Shaping a nanobody against a HicB family antitoxin

The target was a HicB family antitoxin from the Terrabacteria group, possibly one domain of the full protein. The site spanned strands, helices and connecting loops, with both acidic and hydrophobic side chains.

Target sequence: MKLDDALKATYPITIIPAQEGGYVAVFPDLPGLLTQAETLEELMVMAEDAKRGWMEVVSAQGQDIPAPGSGGDVDTYSGKFNLRVPKTLHRDLARRAEREGVSLNQWAVTLLAEGNRAG

Starting nanobody: EVQLVESGGGLVQPGGSLRLSCAASGFTSRFYIMSWVRQAPGKGLEWVSYIWSLVDWINYADSVKGRFTISRDNSKNTLYLQMNSLRAEDTASYYCARSPSWFLFGGVWGQGTLVTVSS

The two are predicted to dock like this:
Amino acid sequence: MKLDDALKATYPITIIPAQEGGYVAVFPDLPGLLTQAETLEELMVMAEDAKRGWMEVVSAQGQDIPAPGSGGDVDTYSGKFNLRVPKTLHRDLARRAEREGVSLNQWAVTLLAEGNRAG
Amino acid sequence: EVQLVESGGGLVQPGGSLRLSCAASGFTSRFYIMSWVRQAPGKGLEWVSYIWSLVDWINYADSVKGRFTISRDNSKNTLYLQMNSLRAEDTASYYCARSPSWFLFGGVWGQGTLVTVSS
């Protein structure tokens, strides 16, 4: 979609309560877009700002903005899958995650999101 | 009522250390993506670090990895930037910000605190 059309469209939003309080928002149709806030009211403000920024970055890169419903089967995904990697890659990911101050899972998610968006 | 107030800047010699503080008021900072951004004199804004409490993720710009550490004290609603092994090129105004998402810079900003690294 063109930027102007995407900004007018309605995109579904998934709201996930965090265990320690607060909320995370994910847009199923806009890969890699996440935000967080303390309250649902603030979350909606943060999510709108993040969505606009995501669309502007993607458009400026010359990439198509996904239409609403293009990821409409997101609820059929658990968010878990098995991945087998070479032992050396596993070690390197674990070492990098430690240097970045995050868990292995968090580091892997970051790299997958960035790579999926970029390429 | 949402405010961020940076402090802890000053003059320091190369190789020295400083700890910057960012006092948040009007919101509970652990529920939001918080960041440090800097601006060298006459230059553009440069992202330094993010902290995402709800997904346990911290990231740094390559230029500061291994020297700078972002942290927080939730009881004081305060974000910190520990800066070690300071170099002349670290001279900048340092800003604390509440960011909309991990790939977006900006949002609500503080007034900045000046760090000068000079002999």

Numbering ran sequentially along each chain, without an antibody scheme. Every structure and binding outcome here was computed, and none was measured. Each step mutated the template, meaning the best design so far. The first template could not be placed reliably on the target.

The first step, R30Y in CDR1, came out behind in the prediction. Neither the charged nor the aromatic version docked convincingly, so contacts offered no explanation.

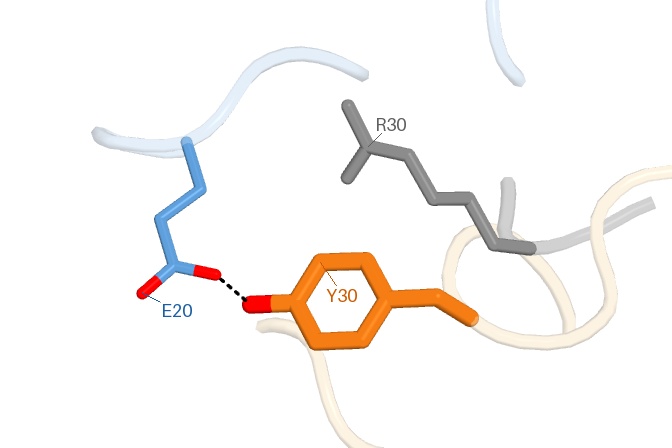
R30Y near target E20, with the old side chain gray, the new one orange and target residues blue. The close-ups each come from a single predicted structure, whose polar contacts are dashed; the text follows the consensus of the predictions, so the two can differ.

Next, I33V, D56G and W102I, one in each CDR, were together predicted to diminish binding. All three shrank a side chain, but the placement stayed uncertain and none could be singled out.

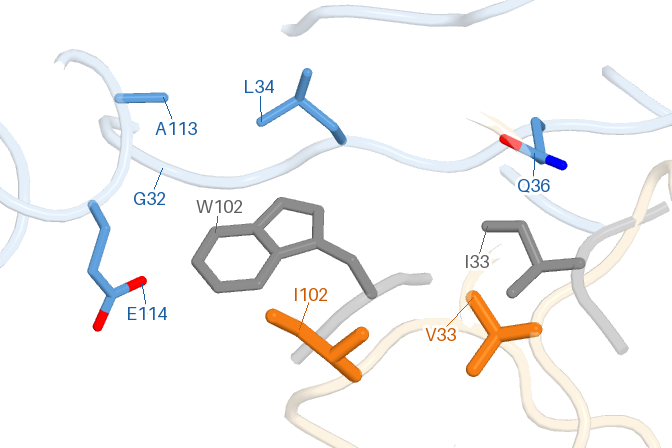
W102I and I33V with target G32, L34, Q36, A113 and E114.

S53R in CDR2 left predicted binding about level. The arginine hydrogen-bonded to the backbone of target G21 and lay against Q36, but a defined position brought no clear gain, and serine stayed.

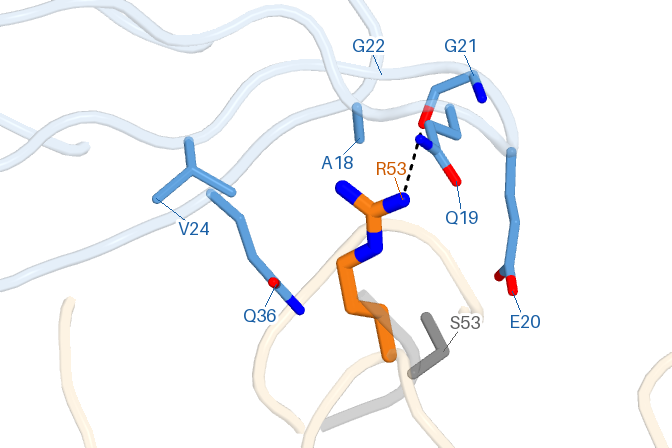
S53R among target residues including E20, G21 and Q36.

L54H, also in CDR2, was predicted to diminish binding. It put a polar ring in place of a hydrophobic side chain, with no trustworthy complex to show why that mattered.

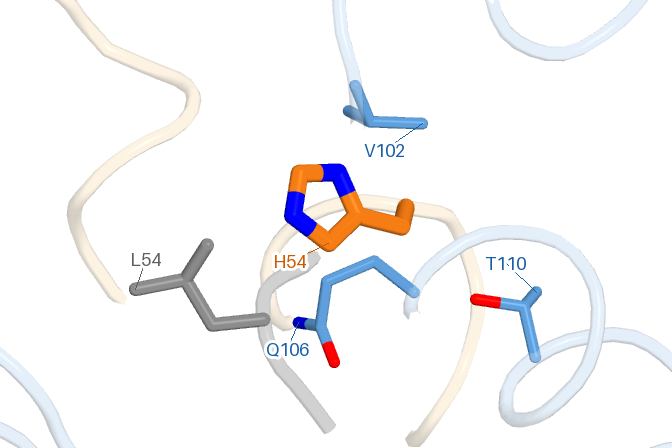
L54H with target V102, Q106 and T110, the old binder overlaid on the new pose.

L54P likewise fell behind in the prediction. Proline restricts the backbone, though the docking was again too doubtful to interpret. Leucine remained.

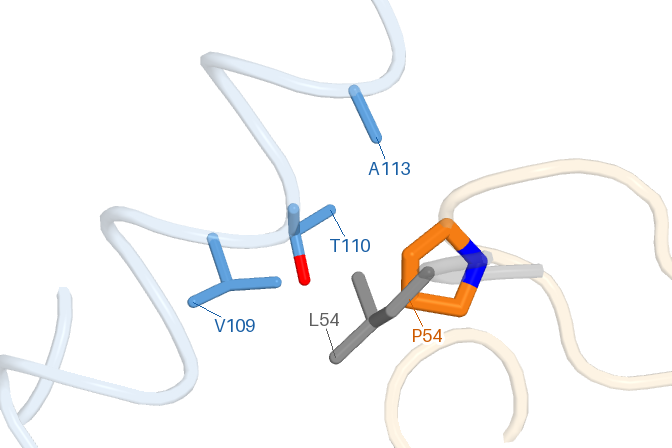
L54P with target V109, T110 and A113, the old binder overlaid on the new pose.

G106R in CDR3 was predicted to boost binding and became the template. The nanobody now had a credible position, with the arginine forming salt bridges to target D49 and E56 and resting against G53. A long, positive side chain plausibly suited this acidic helix face, where glycine had no charge to offer.

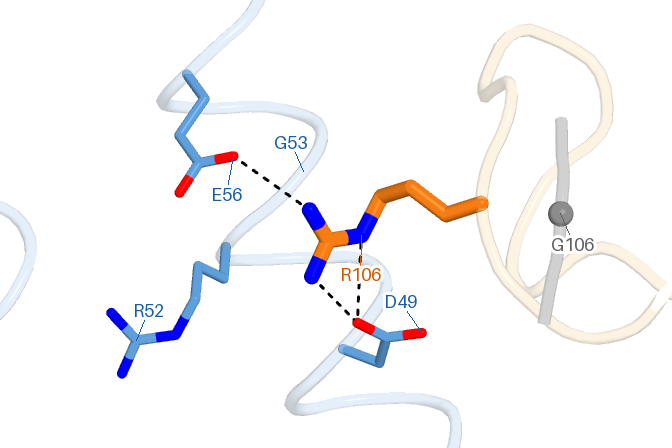
G106R with target D49, R52, G53 and E56.

W57L in CDR2, with W102T and F103I in CDR3, came out behind in the prediction. Binder position 57 had no lasting contact either way, and position 102 lost a faint touch on target G32. F103 had nestled against target L33 and W54, whereas isoleucine only grazed W54. That lost hydrophobic packing may have outweighed a new salt bridge from binder R30 to target E20.

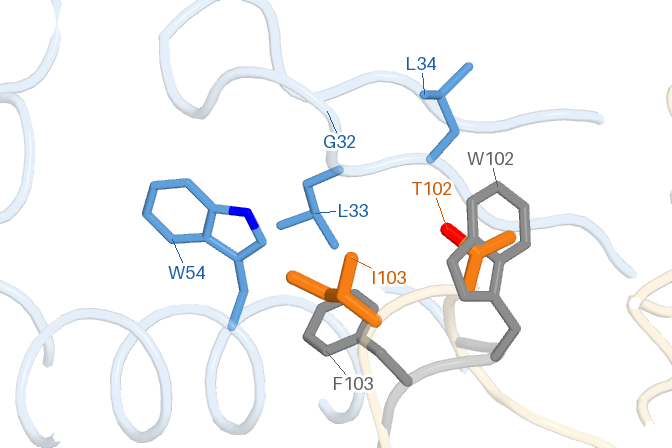
F103I and W102T with target G32, L33, L34 and W54.

W102T alone made little difference to predicted binding and was not kept. The brush with target G32 disappeared, while binder R98 came against target M46. This pointed to W57L, F103I or the combination as the cause of the previous setback.

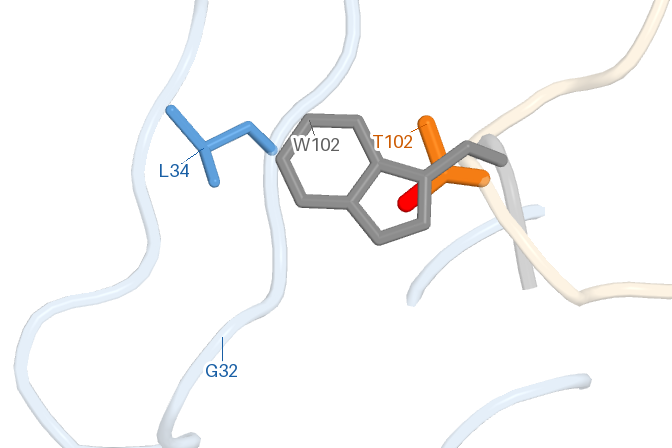
W102T with target G32 and L34.

F105L in CDR3 was predicted to diminish binding. Neither residue held a contact with the target, but neighboring binder R106 lost its packing against target G53. Perhaps the ring supported the loop's shape.

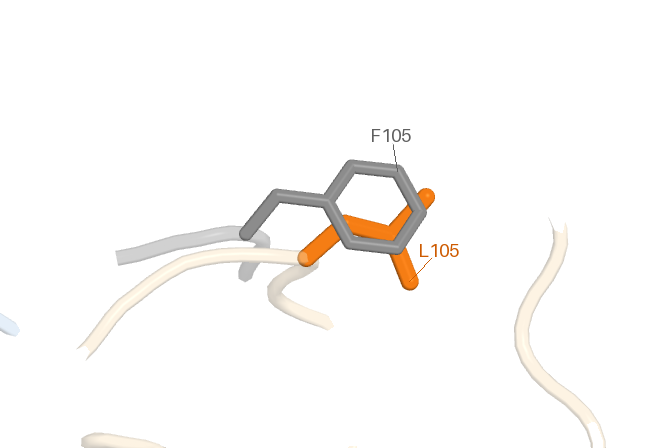
F105L, the old binder overlaid on the new pose, with no target residue near enough to draw.

W52M and S53D in CDR2, with S101T in CDR3, came out ahead in the prediction, and all were carried forward. Methionine kept the tryptophan's contact with target L34 but not Q36, while position 53 still only skimmed Q36. Threonine preserved the serine's hydrogen bond to the target L34 backbone and, with its extra methyl group, also met L33 and A50.

Elsewhere, binder F31 gained a backbone hydrogen bond to target Q36, and binder V55 reached target V24. Binder L104 and R106 lost their packing on target A50 and G53, respectively. The credit could not be divided among the mutations.

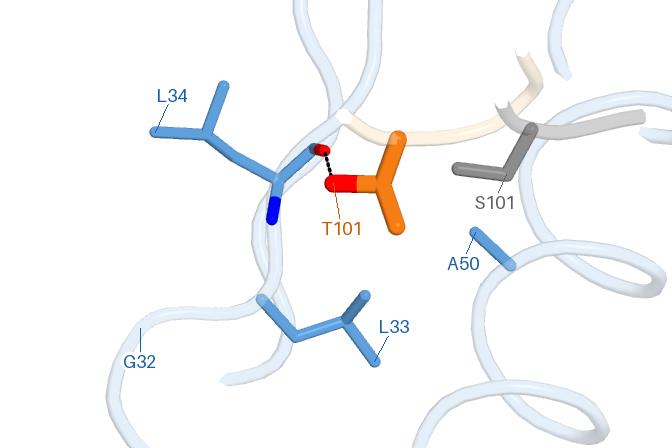
S101T with target G32, L33, L34 and A50.

D56P and I58V in CDR2, with L104I in CDR3, were predicted to diminish binding. Proline lost the aspartate's hydrogen bond to target S103. Valine lost the isoleucine's packing on target V102 and its backbone hydrogen bond to Q106. Position 104 still met target G53. The CDR2 losses were plausible causes, but the whole nanobody also shifted.

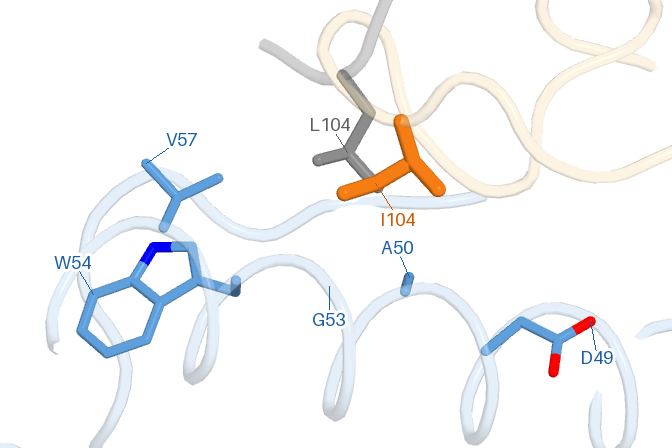
L104I with target D49, A50, G53, W54 and V57.

With P100S in CDR3, the design moved ahead in the prediction and became the template. Serine kept the proline's backbone hydrogen bond to target T35 and its packing on D49 and A50. It added contact with target M46 and a hydrogen bond to D49, which proline has no hydroxyl to make.

Binder F103 also settled against target G53, and binder L104 against target D49, while binder T101 lost its L33 contact and L34 hydrogen bond on the target. A small hydrogen-bond donor seemed to seat the loop better on the helix.

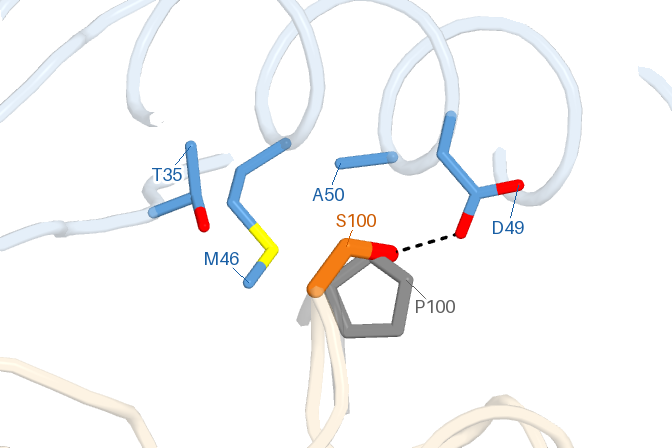
P100S with target T35, M46, D49 and A50.

R30H in CDR1 left the prediction essentially unchanged and was set aside. Arginine had lain along target E20, bonded to its backbone, and made a backbone hydrogen bond to Q36. Histidine offered only a hydrogen bond to E20, and the contacts just gained by binder F103 and L104 vanished. These losses carried no evident cost.

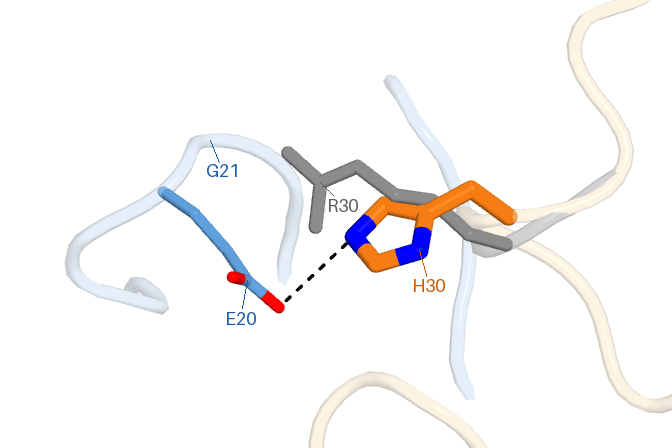
R30H with target E20 and G21.

Y32R, in the same loop, was predicted to diminish binding sharply. Tyrosine had fitted against target A37, E38, E42 and M46, hydrogen-bonding to E42 and, through the backbone, to Q36. With arginine, the complex no longer had a dependable arrangement. Despite the nearby glutamates, a positive charge apparently could not replace a ring with a polar tip.

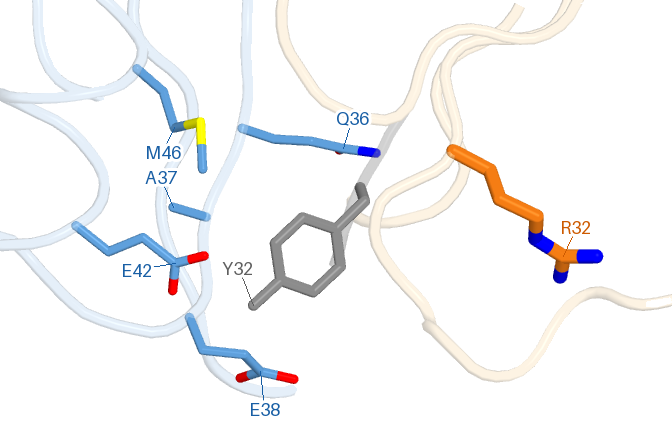
Y32R with target Q36, A37, E38, E42 and M46.

R106N came out behind in the prediction. The arginine's salt bridge to target D49 gave way to a glancing contact from the shorter, neutral asparagine. As with the original glycine, charge and reach seemed to be what was missing.

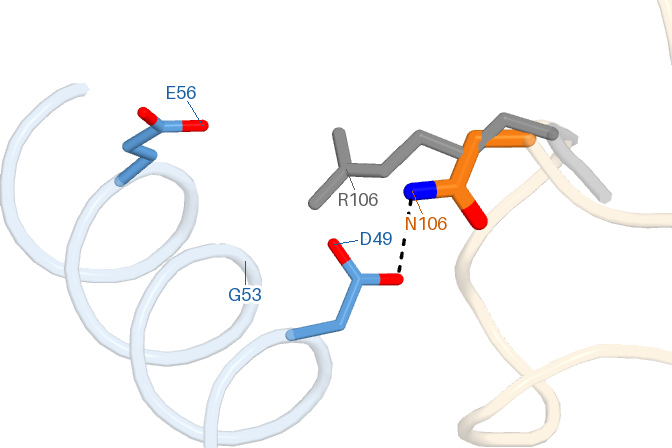
R106N with target D49, G53 and E56.

S100M put the design far behind in the prediction. Methionine retained the backbone bond to target T35 and contact with M46, but lost the D49 hydrogen bond and the packing on D49 and A50. Binder L54 lost its backbone bond to target Q36, and binder L104 left target D49.

Binder T101 regained target L33 and L34, and binder W102 bonded to the target G32 backbone, without making up the difference. Like proline, methionine lacked a hydroxyl, and its bulk probably crowded the space as well.

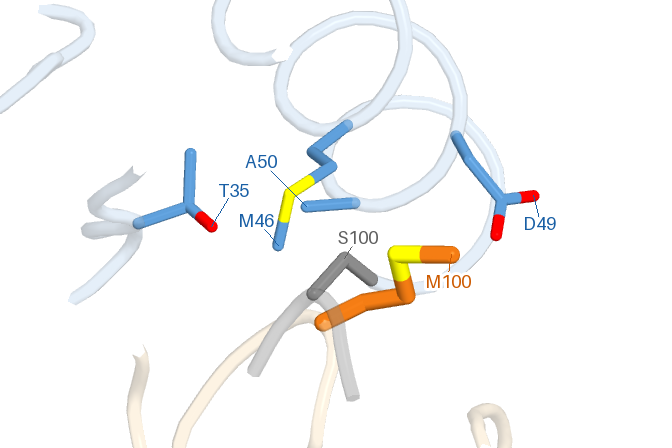
S100M with target T35, M46, D49 and A50.

D53Y in CDR2 had no clear effect on predicted binding, so aspartate stayed. A light touch on target Q36 was replaced by packing and a hydrogen bond with E20. As with arginine here earlier, extra contacts brought no advantage.

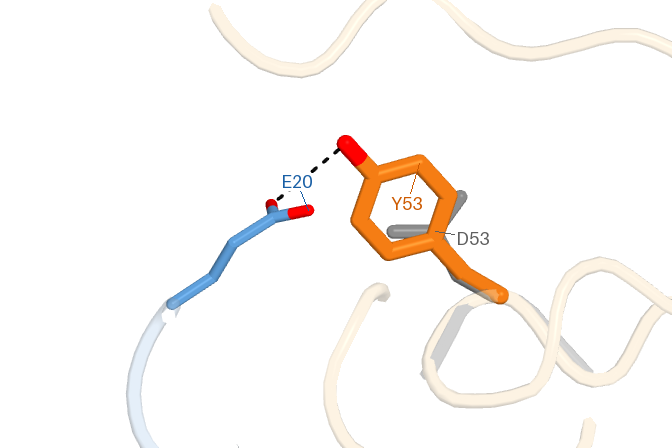
D53Y with target E20.

S99T in CDR3 came out about even in the prediction and was not adopted. The serine's marginal contact with target M46 went, and binder R106 packed against target D49, suggesting that an added methyl group mattered little here.

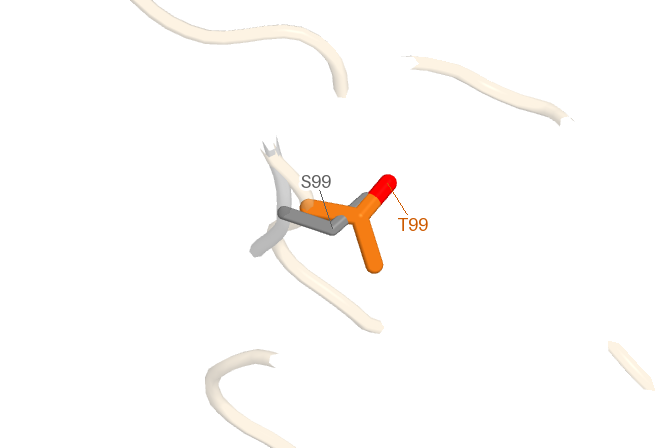
S99T, with no target residue near enough to draw.

The best design overall carried W52M, S53D, P100S, S101T and G106R. It came out far ahead of the start in the prediction, although its modelled interface earned only moderate confidence.

Final nanobody: EVQLVESGGGLVQPGGSLRLSCAASGFTSRFYIMSWVRQAPGKGLEWVSYIMDLVDWINYADSVKGRFTISRDNSKNTLYLQMNSLRAEDTASYYCARSSTWFLFRGVWGQGTLVTVSS

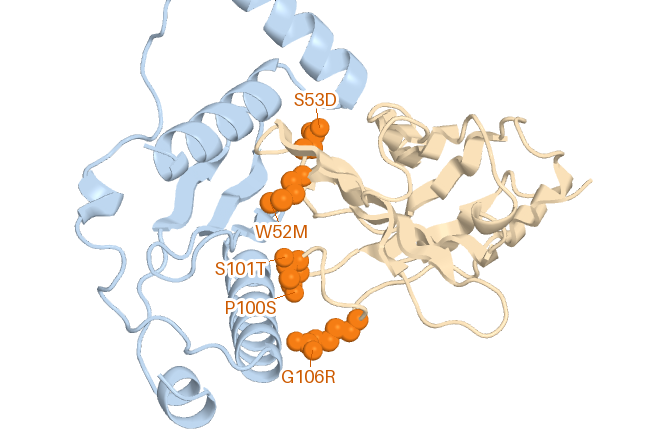
The final complex, with the target pale blue, the binder pale orange and side chains that differ from the start as orange spheres.

Against this target, the predictions favored a long, positive side chain at binder 106 and a small hydrogen-bond donor at binder 100, both facing target D49. They favored tyrosine at binder 32, lying against target M46 and bonded to E42. Backbone hydrogen bonds to target T35, Q36 and A37 tied CDR1, L54 and S100 to the target's strand.

Less firmly, the models supported hydrophobic side chains at binder 54 and 55 beside target V24, an aromatic ring at binder 103 against target W54, and phenylalanine at binder 105. Binder D56 and I58, beside target S103 and Q106, also seemed worth preserving. Binder positions 53, 99 and 102 tolerated the single substitutions tried, and position 30 accepted histidine. The changes the predictions most clearly argued against were arginine at binder 32, a bulky methionine at 100, and loss of the charge at 106.